# Side-chain fit between a nanobody and HPr

The starting design is a nanobody modelled against the bacterial phosphocarrier protein HPr, with all three of its CDR loops set against a largely helical face of the target.

Target sequence: MLERKITIQNKLGIHARPASLLAKEAIKFKSQCFVIKKGNKFNCKSIMSILSMGGKQGEEVSLEILGEDEREAFESLIALFESNFGE

Starting nanobody: QLQLVESGGGLVQAGGSMRLSCAASRNLYGYEVGWHRQAPGKQRELVAKILVIIINYADSVKGRFTISRDNTKNTVYLQMNSLKVEDTAVYYCAAIYFRDKETYWGQGTQVTVSS

Here is the predicted structure of the unmutated complex.
């Protein structure tokens, strides 16, 4: 299992575009991919789950990845978060 | 050490299509990969780049060129359609880990578009 704390830097937070990009990338992996916010887990493979998380600029979340391809998933999803989803 | 090998270049008539491939020596997870080109007497310019699924194109190629990546084959592609004589250049594949400063370059592949 791989974990990383991330601070959301997007001005509009995790709105529809970042949520879509996150889900589209996460679904490519067999690993379980979750974002944890205030102790609640949100499935990275579901746009609706990500949007219900509601992450705002400045909020801290944790990325949690577990599975056979967890390293590949981690590298991709971390790059997506730390590049602020291209925003 | 990451090694990049371009292929797929050659001679094509204007209006034609060509697909370039950039094969990497290892997986590209976490890498930003781009295609750059250098025409005779000009500076090397970015053509297209991809980080994860985030894609950017130079204005001169939007709507004509498509970048894609297949991480299972460690390969990035550049599909070039509606080619123009001004697309004639050496095309280079470049990769950088998203937090790094060091860029790895391929040796380039020549694309020549004849009128």
């Amino acid at each position: 299992m791989l974990e990383r704390k991330i601070t959301i830097q997007n001005k509009l937070g995790i709105h529809a575009r970042p949520a879509s990009l996150l889900a589209k990338e996460a679904i490519k992996f067999k690993s379980q991919c979750f974002v944890i916010k205030k102790g609640n887990k949100f499935n990275c493979k579901s746009i609706m789950s990500i949007l219900s998380m509601g992450g705002k600029q400045g909020e801290e979340v944790s990325l949690e990845i577990l599975g056979e391809d967890e390293r590949e998933a981690f590298e991709s999803l971390i790059a997506l978060f730390e590049s602020n989803f291209g925003e | 050490q990451l090694q990049l090998v371009e292929s797929g270049g050659g001679l094509v008539q204007a209006g034609g299509s060509m697909r370039l491939s950039c094969a990497a020596s290892r997986n590209l997870y976490g890498y930003e990969v781009g295609w750059h080109r250098q025409a005779p007497g000009k500076q090397r310019e970015l053509v297209a780049k991809i980080l994860v699924i985030i894609i950017n194109y130079a204005d001169s190629v939007k709507g004509r060129f498509t970048i894609s990546r297949d991480n299972t084959k460690n390969t990035v592609y550049l599909q070039m359609n509606s080619l123009k004589v001004e697309d004639t250049a050496v095309y280079y594949c470049a990769a950088i880990y998203f937090r790094d400063k060091e860029t790895y370059w391929g040796q380039g592949t020549q694309v020549t578009v004849s009128s």

Numbering is sequential along each chain and follows no antibody scheme. In CDR1, Tyr29 rests against the target's Phe29 and Glu72. CDR2 presents a hydrophobic run in which Val52 meets HPr's Glu25, Ser76 and Leu80, Ile53 meets Leu21 and Glu25, and Ile54 meets Leu80, Phe85 and Gly86. In CDR3, Phe98 lies on the target's Ile78, Ala79 and Glu82, while Arg99 forms a salt bridge with Glu82 and sits near the like charge of Arg4.

All structures here are computed, and the effects on binding are predicted from them rather than measured. Each variant is compared with the baseline, the best design so far.

## 1. V52L

This change lengthens the binder's Val52, which touches Glu25, Ser76 and Leu80 on the target's helices. With V52L in place, predicted binding falls sharply. The variant has no reliable pose, so its contacts are uncertain, but leucine may need more room than the site offers. Valine stays.

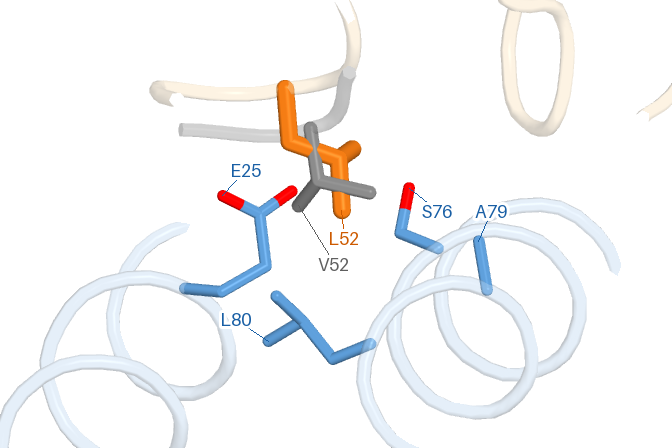
V52L, with the old side chain in gray, the new one in orange, and the target's Glu25, Ser76, Ala79 and Leu80 in blue. The close-ups each come from a single predicted structure, whose polar contacts are dashed; the text follows the consensus of the predictions, so the two can differ.

## 2. V52F

An aromatic ring replaces the same valine beside HPr's Glu25, Ser76 and Leu80. If we introduce V52F, what we see is looser predicted binding, and the baseline stands. Again the binder cannot be placed with confidence. Crowding is plausible, although the larger phenylalanine costs less than leucine, so volume cannot be the whole explanation.

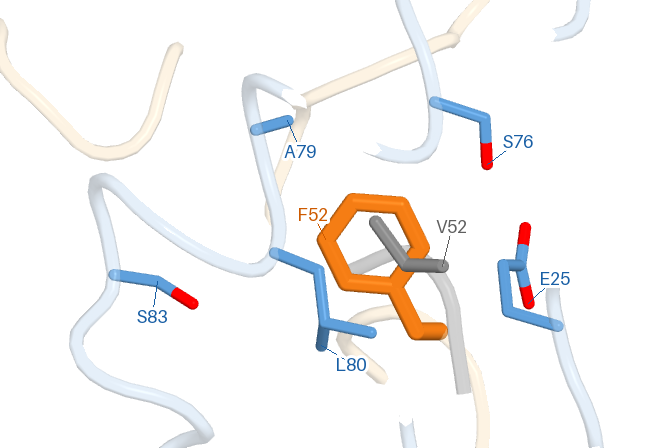
V52F beside the target's Glu25, Ser76, Leu80 and Ser83.

## 3. F98I

In CDR3, Phe98 lies across the target's Ile78, Ala79 and Glu82, and this change trades its ring for a branched aliphatic group. Edited by F98I, the binder is predicted to bind more strongly, and the variant becomes the baseline.

Ile98 retains only the contact with Ala79, and the neighbouring Arg99 loses its salt bridge to HPr's Glu82. These losses do not explain the gain, though a compact side chain may sit more easily against the helix.

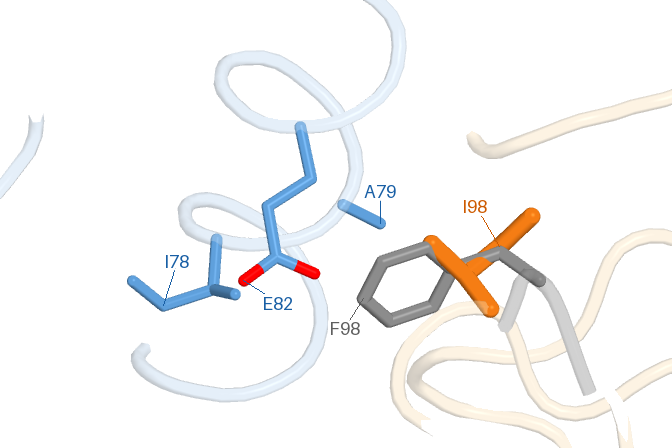
F98I beside the target's Ile78, Ala79 and Glu82.

## 4. V52A

This change trims Val52, in contact with the target's Glu25, Ser76 and Leu80, to a methyl group. With V52A in place, predicted binding rises sharply, and the change is carried forward with F98I.

Ala52 still touches Glu25 and Leu80 but gives up Ser76. New packing appears elsewhere: the binder's Ile53 reaches HPr's Lys24, Ile54 reaches Leu21, and Ile98 reaches Glu82. The smaller residue probably lets the loops settle more closely onto the target.

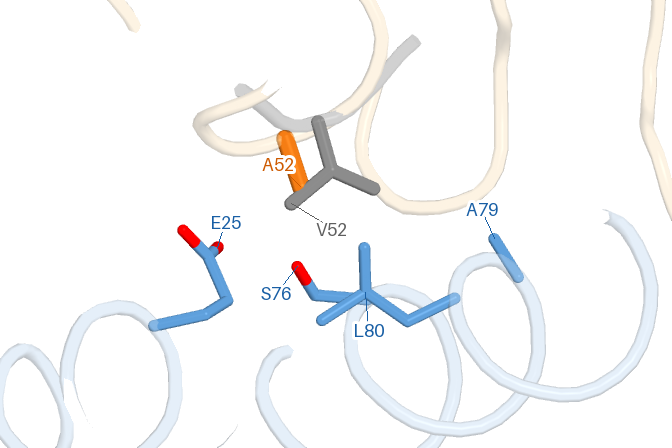
V52A beside the target's Glu25, Ser76, Ala79 and Leu80.

## 5. I53D

Ile53 in CDR2 leans on the target's Leu21 and Lys24 and makes a backbone hydrogen bond to Glu25. If we introduce a negative charge through I53D, what we see is much looser predicted binding, so isoleucine stays. No dependable pose emerges. A carboxylate is likely a poor partner for nonpolar Leu21, and repulsion from Glu25 may outweigh any attraction to Lys24.

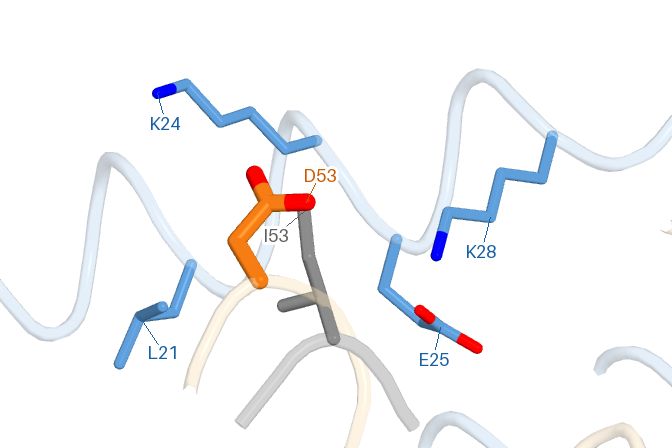
I53D beside the target's Leu21, Lys24, Glu25 and Lys28.

## 6. I53V

Valine shortens the same isoleucine by one carbon while keeping a branched, nonpolar group beside HPr's Leu21 and Lys24. Edited by I53V, the binder is expected to bind more strongly, and the change joins V52A/F98I in the baseline.

Val53 preserves that packing and the backbone hydrogen bond, and now also lies against the target's Glu25. The shorter branch seems to fit better along the hydrocarbon portions of these side chains.

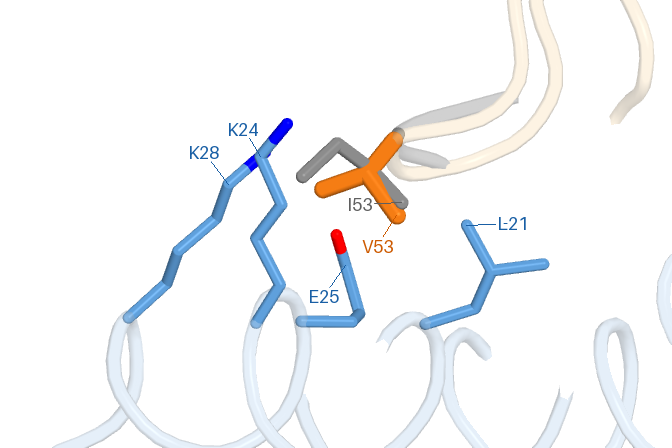
I53V beside the target's Leu21, Lys24, Glu25 and Lys28.

## 7. G30H

Gly30 in CDR1 only grazes the target's Glu75, Ser76 and Ala79, and histidine adds a polar ring there. With G30H in place, predicted binding falls steeply, and glycine is retained.

His30 hydrogen-bonds to HPr's Glu75 and Glu82 and touches Ile78, while the binder's Arg99 regains its salt bridge to Glu82. However, the binder's Tyr29 leaves the target's Phe29 and picks up Glu75, and Tyr97 in CDR3 loses both its hydrogen bond and its packing with Glu75. The new interactions apparently displace more valuable ones.

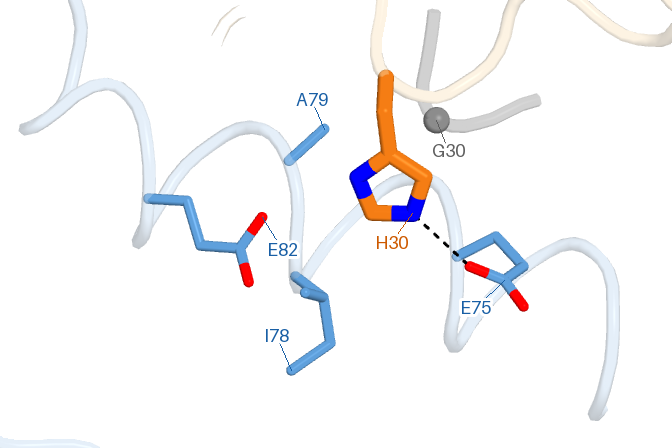
G30H beside the target's Glu75, Ile78, Ala79 and Glu82.

## 8. I98V

This change removes a carbon from Ile98, which rests on HPr's Ala79 and Glu82. If we introduce I98V, what we see is roughly steady predicted binding. Val98 touches the same residues, suggesting that the extra carbon contributes little. With no clear gain, the baseline keeps isoleucine.

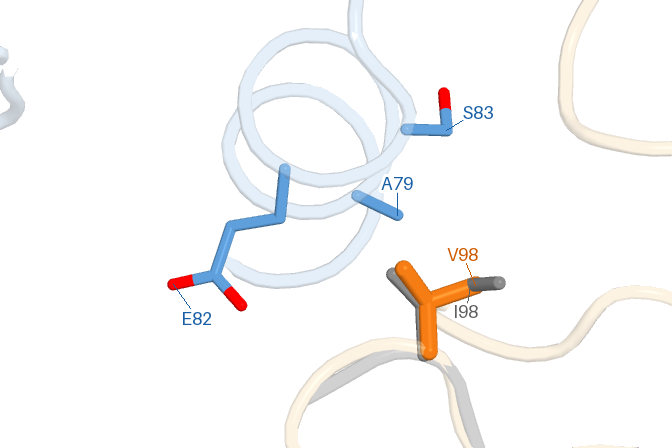
I98V beside the target's Ala79, Glu82 and Ser83.

## 9. I54W

Ile54 in CDR2 occupies a hydrophobic patch formed by the target's Leu21, Leu80 and Phe85. Edited by I54W, the binder is predicted to bind far less strongly, and the change is dropped. The pose is uncertain, but the broad, rigid indole probably cannot fit where a branched aliphatic chain does.

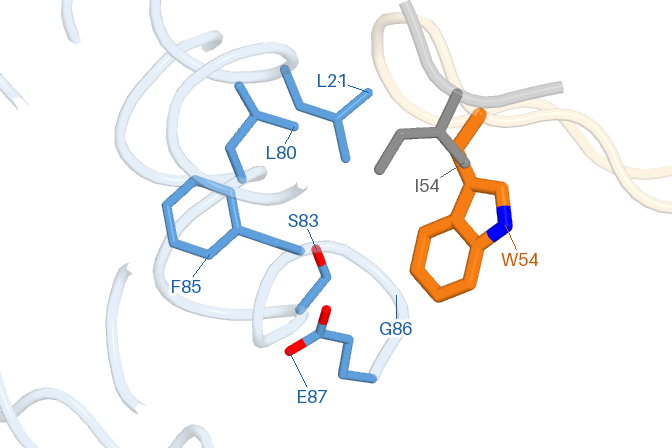
I54W beside the target's Leu21, Leu80, Ser83, Phe85 and Gly86.

## 10. I54F

Phenylalanine offers a smaller ring in place of Ile54, against HPr's Leu21, Leu80 and Phe85. With I54F in place, predicted binding falls sharply, and isoleucine remains. This variant also lacks a trustworthy pose. Together, the two aromatic changes suggest that the patch selects for shape as well as hydrophobicity.

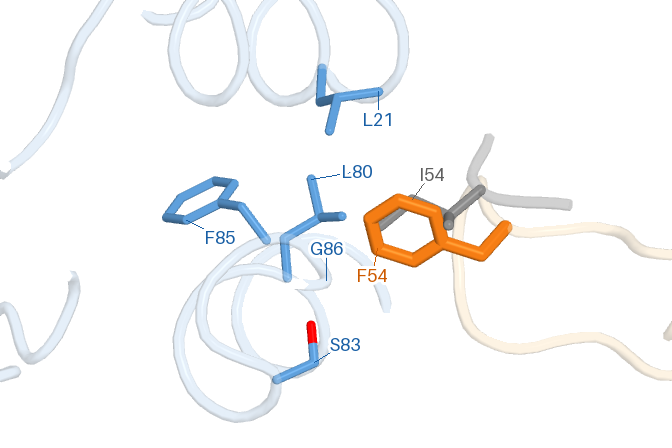
I54F beside the target's Leu21, Leu80, Ser83 and Phe85.

## 11. A52P

Proline replaces Ala52, whose partners on the target are Glu25 and Leu80. If we introduce A52P, what we see is far looser predicted binding, and alanine stays. No contacts can be assigned reliably. Although compact, proline restricts the backbone and removes its amide hydrogen, which may distort CDR2.

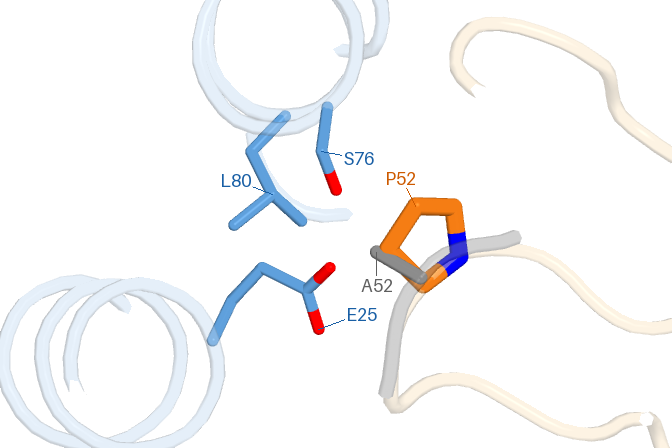
A52P beside the target's Glu25, Ser76 and Leu80.

## 12. R99Y

In the present baseline, Arg99 of CDR3 forms a salt bridge with HPr's Glu75 and lies along Ile78, close to the positive Arg4. Edited by R99Y, which removes the charge, the binder is expected to bind much less strongly, so arginine is kept.

Tyr99 touches Ile78 and Glu82, but the binder's Tyr97 and Ile98 lose their packing against Glu75 and Glu82, respectively. Losing the salt bridge and this packing probably outweighs any relief from repulsion by Arg4.

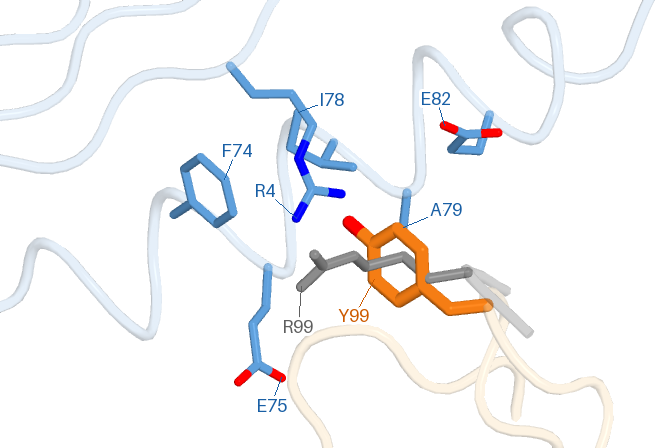
R99Y beside the target's Arg4, Glu75, Ile78 and Glu82.

## 13. A52Y

This change puts a phenolic ring where Ala52 meets the target's Glu25 and Leu80. With A52Y in place, predicted binding falls steeply, and the baseline is unchanged. The binder's placement is unreliable, but the result agrees with those for leucine and phenylalanine in pointing to limited space.

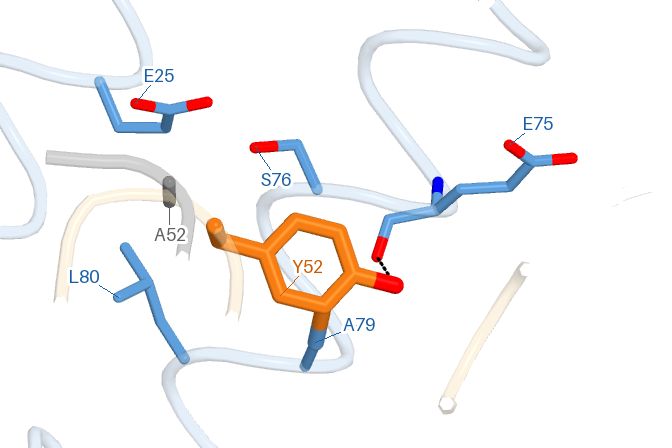
A52Y beside the target's Glu25, Ser76, Ala79 and Leu80.

## 14. Y29L

The binder's Tyr29 rests against HPr's Phe29 and Glu72, and leucine offers a nonpolar substitute without a ring. If we introduce Y29L, what we see is much looser predicted binding, and tyrosine stays. Leu29 keeps Glu72 but no longer reaches Phe29, suggesting that the aromatic pairing helps anchor CDR1.

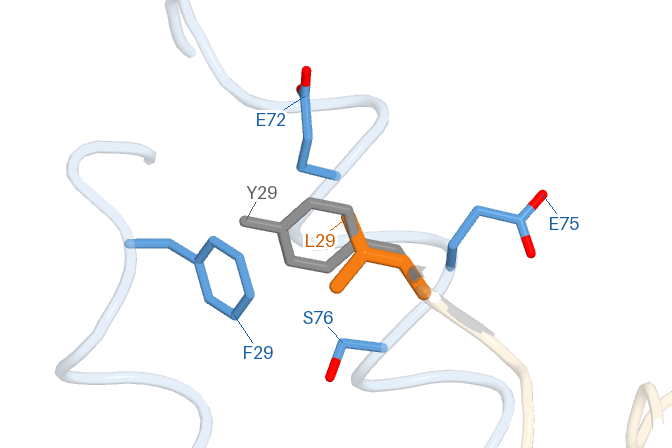
Y29L beside the target's Phe29, Glu72, Glu75 and Ser76.

## 15. R99N

A short, neutral amide replaces Arg99, which pairs with the target's Glu75 and touches Ile78 near Arg4. Edited by R99N, the binder is predicted to bind far less strongly, and the change is set aside.

Asn99 merely brushes HPr's Glu82, and the binder's Tyr97 again loses its packing with Glu75. Arginine's combination of reach and positive charge appears to matter here.

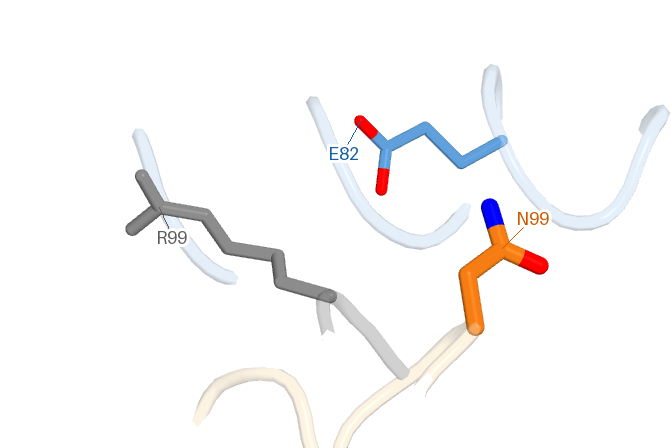
R99N beside the target's Glu82, with the old binder laid onto the new pose.

## 16. G30Y

Tyrosine adds a large side chain at Gly30, which makes only glancing contact with HPr's Glu75, Ser76 and Ala79. With G30Y in place, predicted binding falls sharply, and glycine remains. No convincing pose results. As with histidine, the ring may crowd its neighbours, or the loop may need glycine's backbone freedom.

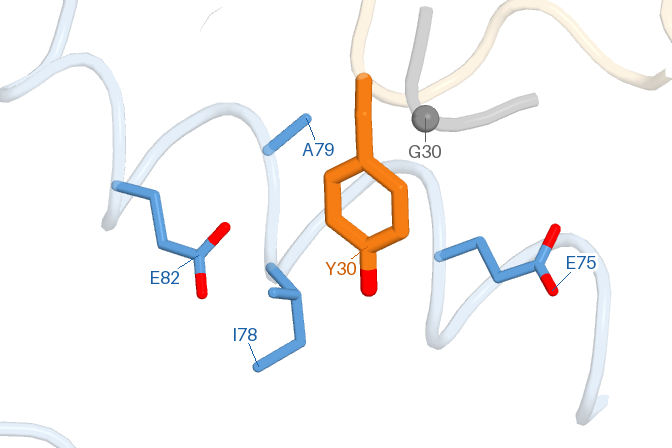
G30Y beside the target's Glu75, Ile78, Ala79 and Glu82.

## 17. Y29Q

A flexible, polar glutamine replaces Tyr29 against the target's Phe29 and Glu72. If we introduce Y29Q, what we see is far looser predicted binding, and the baseline stands. Gln29 keeps Glu72 and adds a hydrogen bond to HPr's Ser76, but like leucine it misses Phe29. The polar bond seems a poor exchange for aromatic packing.

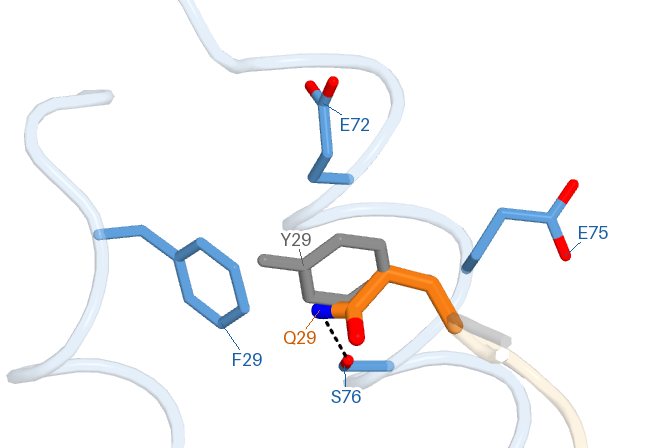
Y29Q beside the target's Phe29, Glu72, Glu75 and Ser76.

## What the predictions favor

The best design carries V52A/I53V/F98I. Its interface is modelled with confidence, and it is predicted to bind far more strongly than the starting design.

Final nanobody: QLQLVESGGGLVQAGGSMRLSCAASRNLYGYEVGWHRQAPGKQRELVAKILAVIINYADSVKGRFTISRDNTKNTVYLQMNSLKVEDTAVYYCAAIYIRDKETYWGQGTQVTVSS

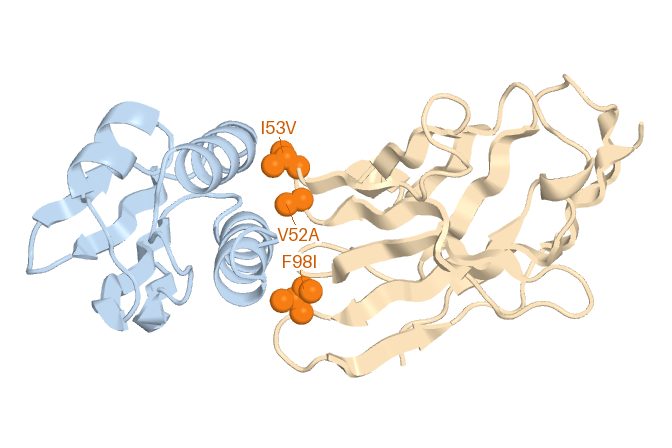
The whole final complex, with HPr in pale blue, the nanobody in pale orange, and the side chains changed by V52A/I53V/F98I as orange spheres.

In CDR2, the predictions favor compact, nonpolar side chains: alanine at 52 against HPr's Glu25 and Leu80, valine at 53 against Leu21, Lys24 and Glu25, and isoleucine at 54 on the patch of Leu21, Leu80 and Phe85.

In CDR1, they favor tyrosine at 29 to reach the target's Phe29, with glycine beside it at 30. In CDR3, they favor isoleucine or valine at 98 over HPr's Ala79 and Glu82, and arginine at 99 to pair with Glu75 and lie along Ile78. The binder's Tyr97 also engages Glu75, although no variant tests it directly.

The predictions disfavor bulk or proline at 52, negative charge at 53, aromatic rings at 30 and 54, and loss of the ring at 29 or the long cation at 99. Overall, this face of HPr appears to reward side chains that fit closely while leaving room for their neighbours' contacts.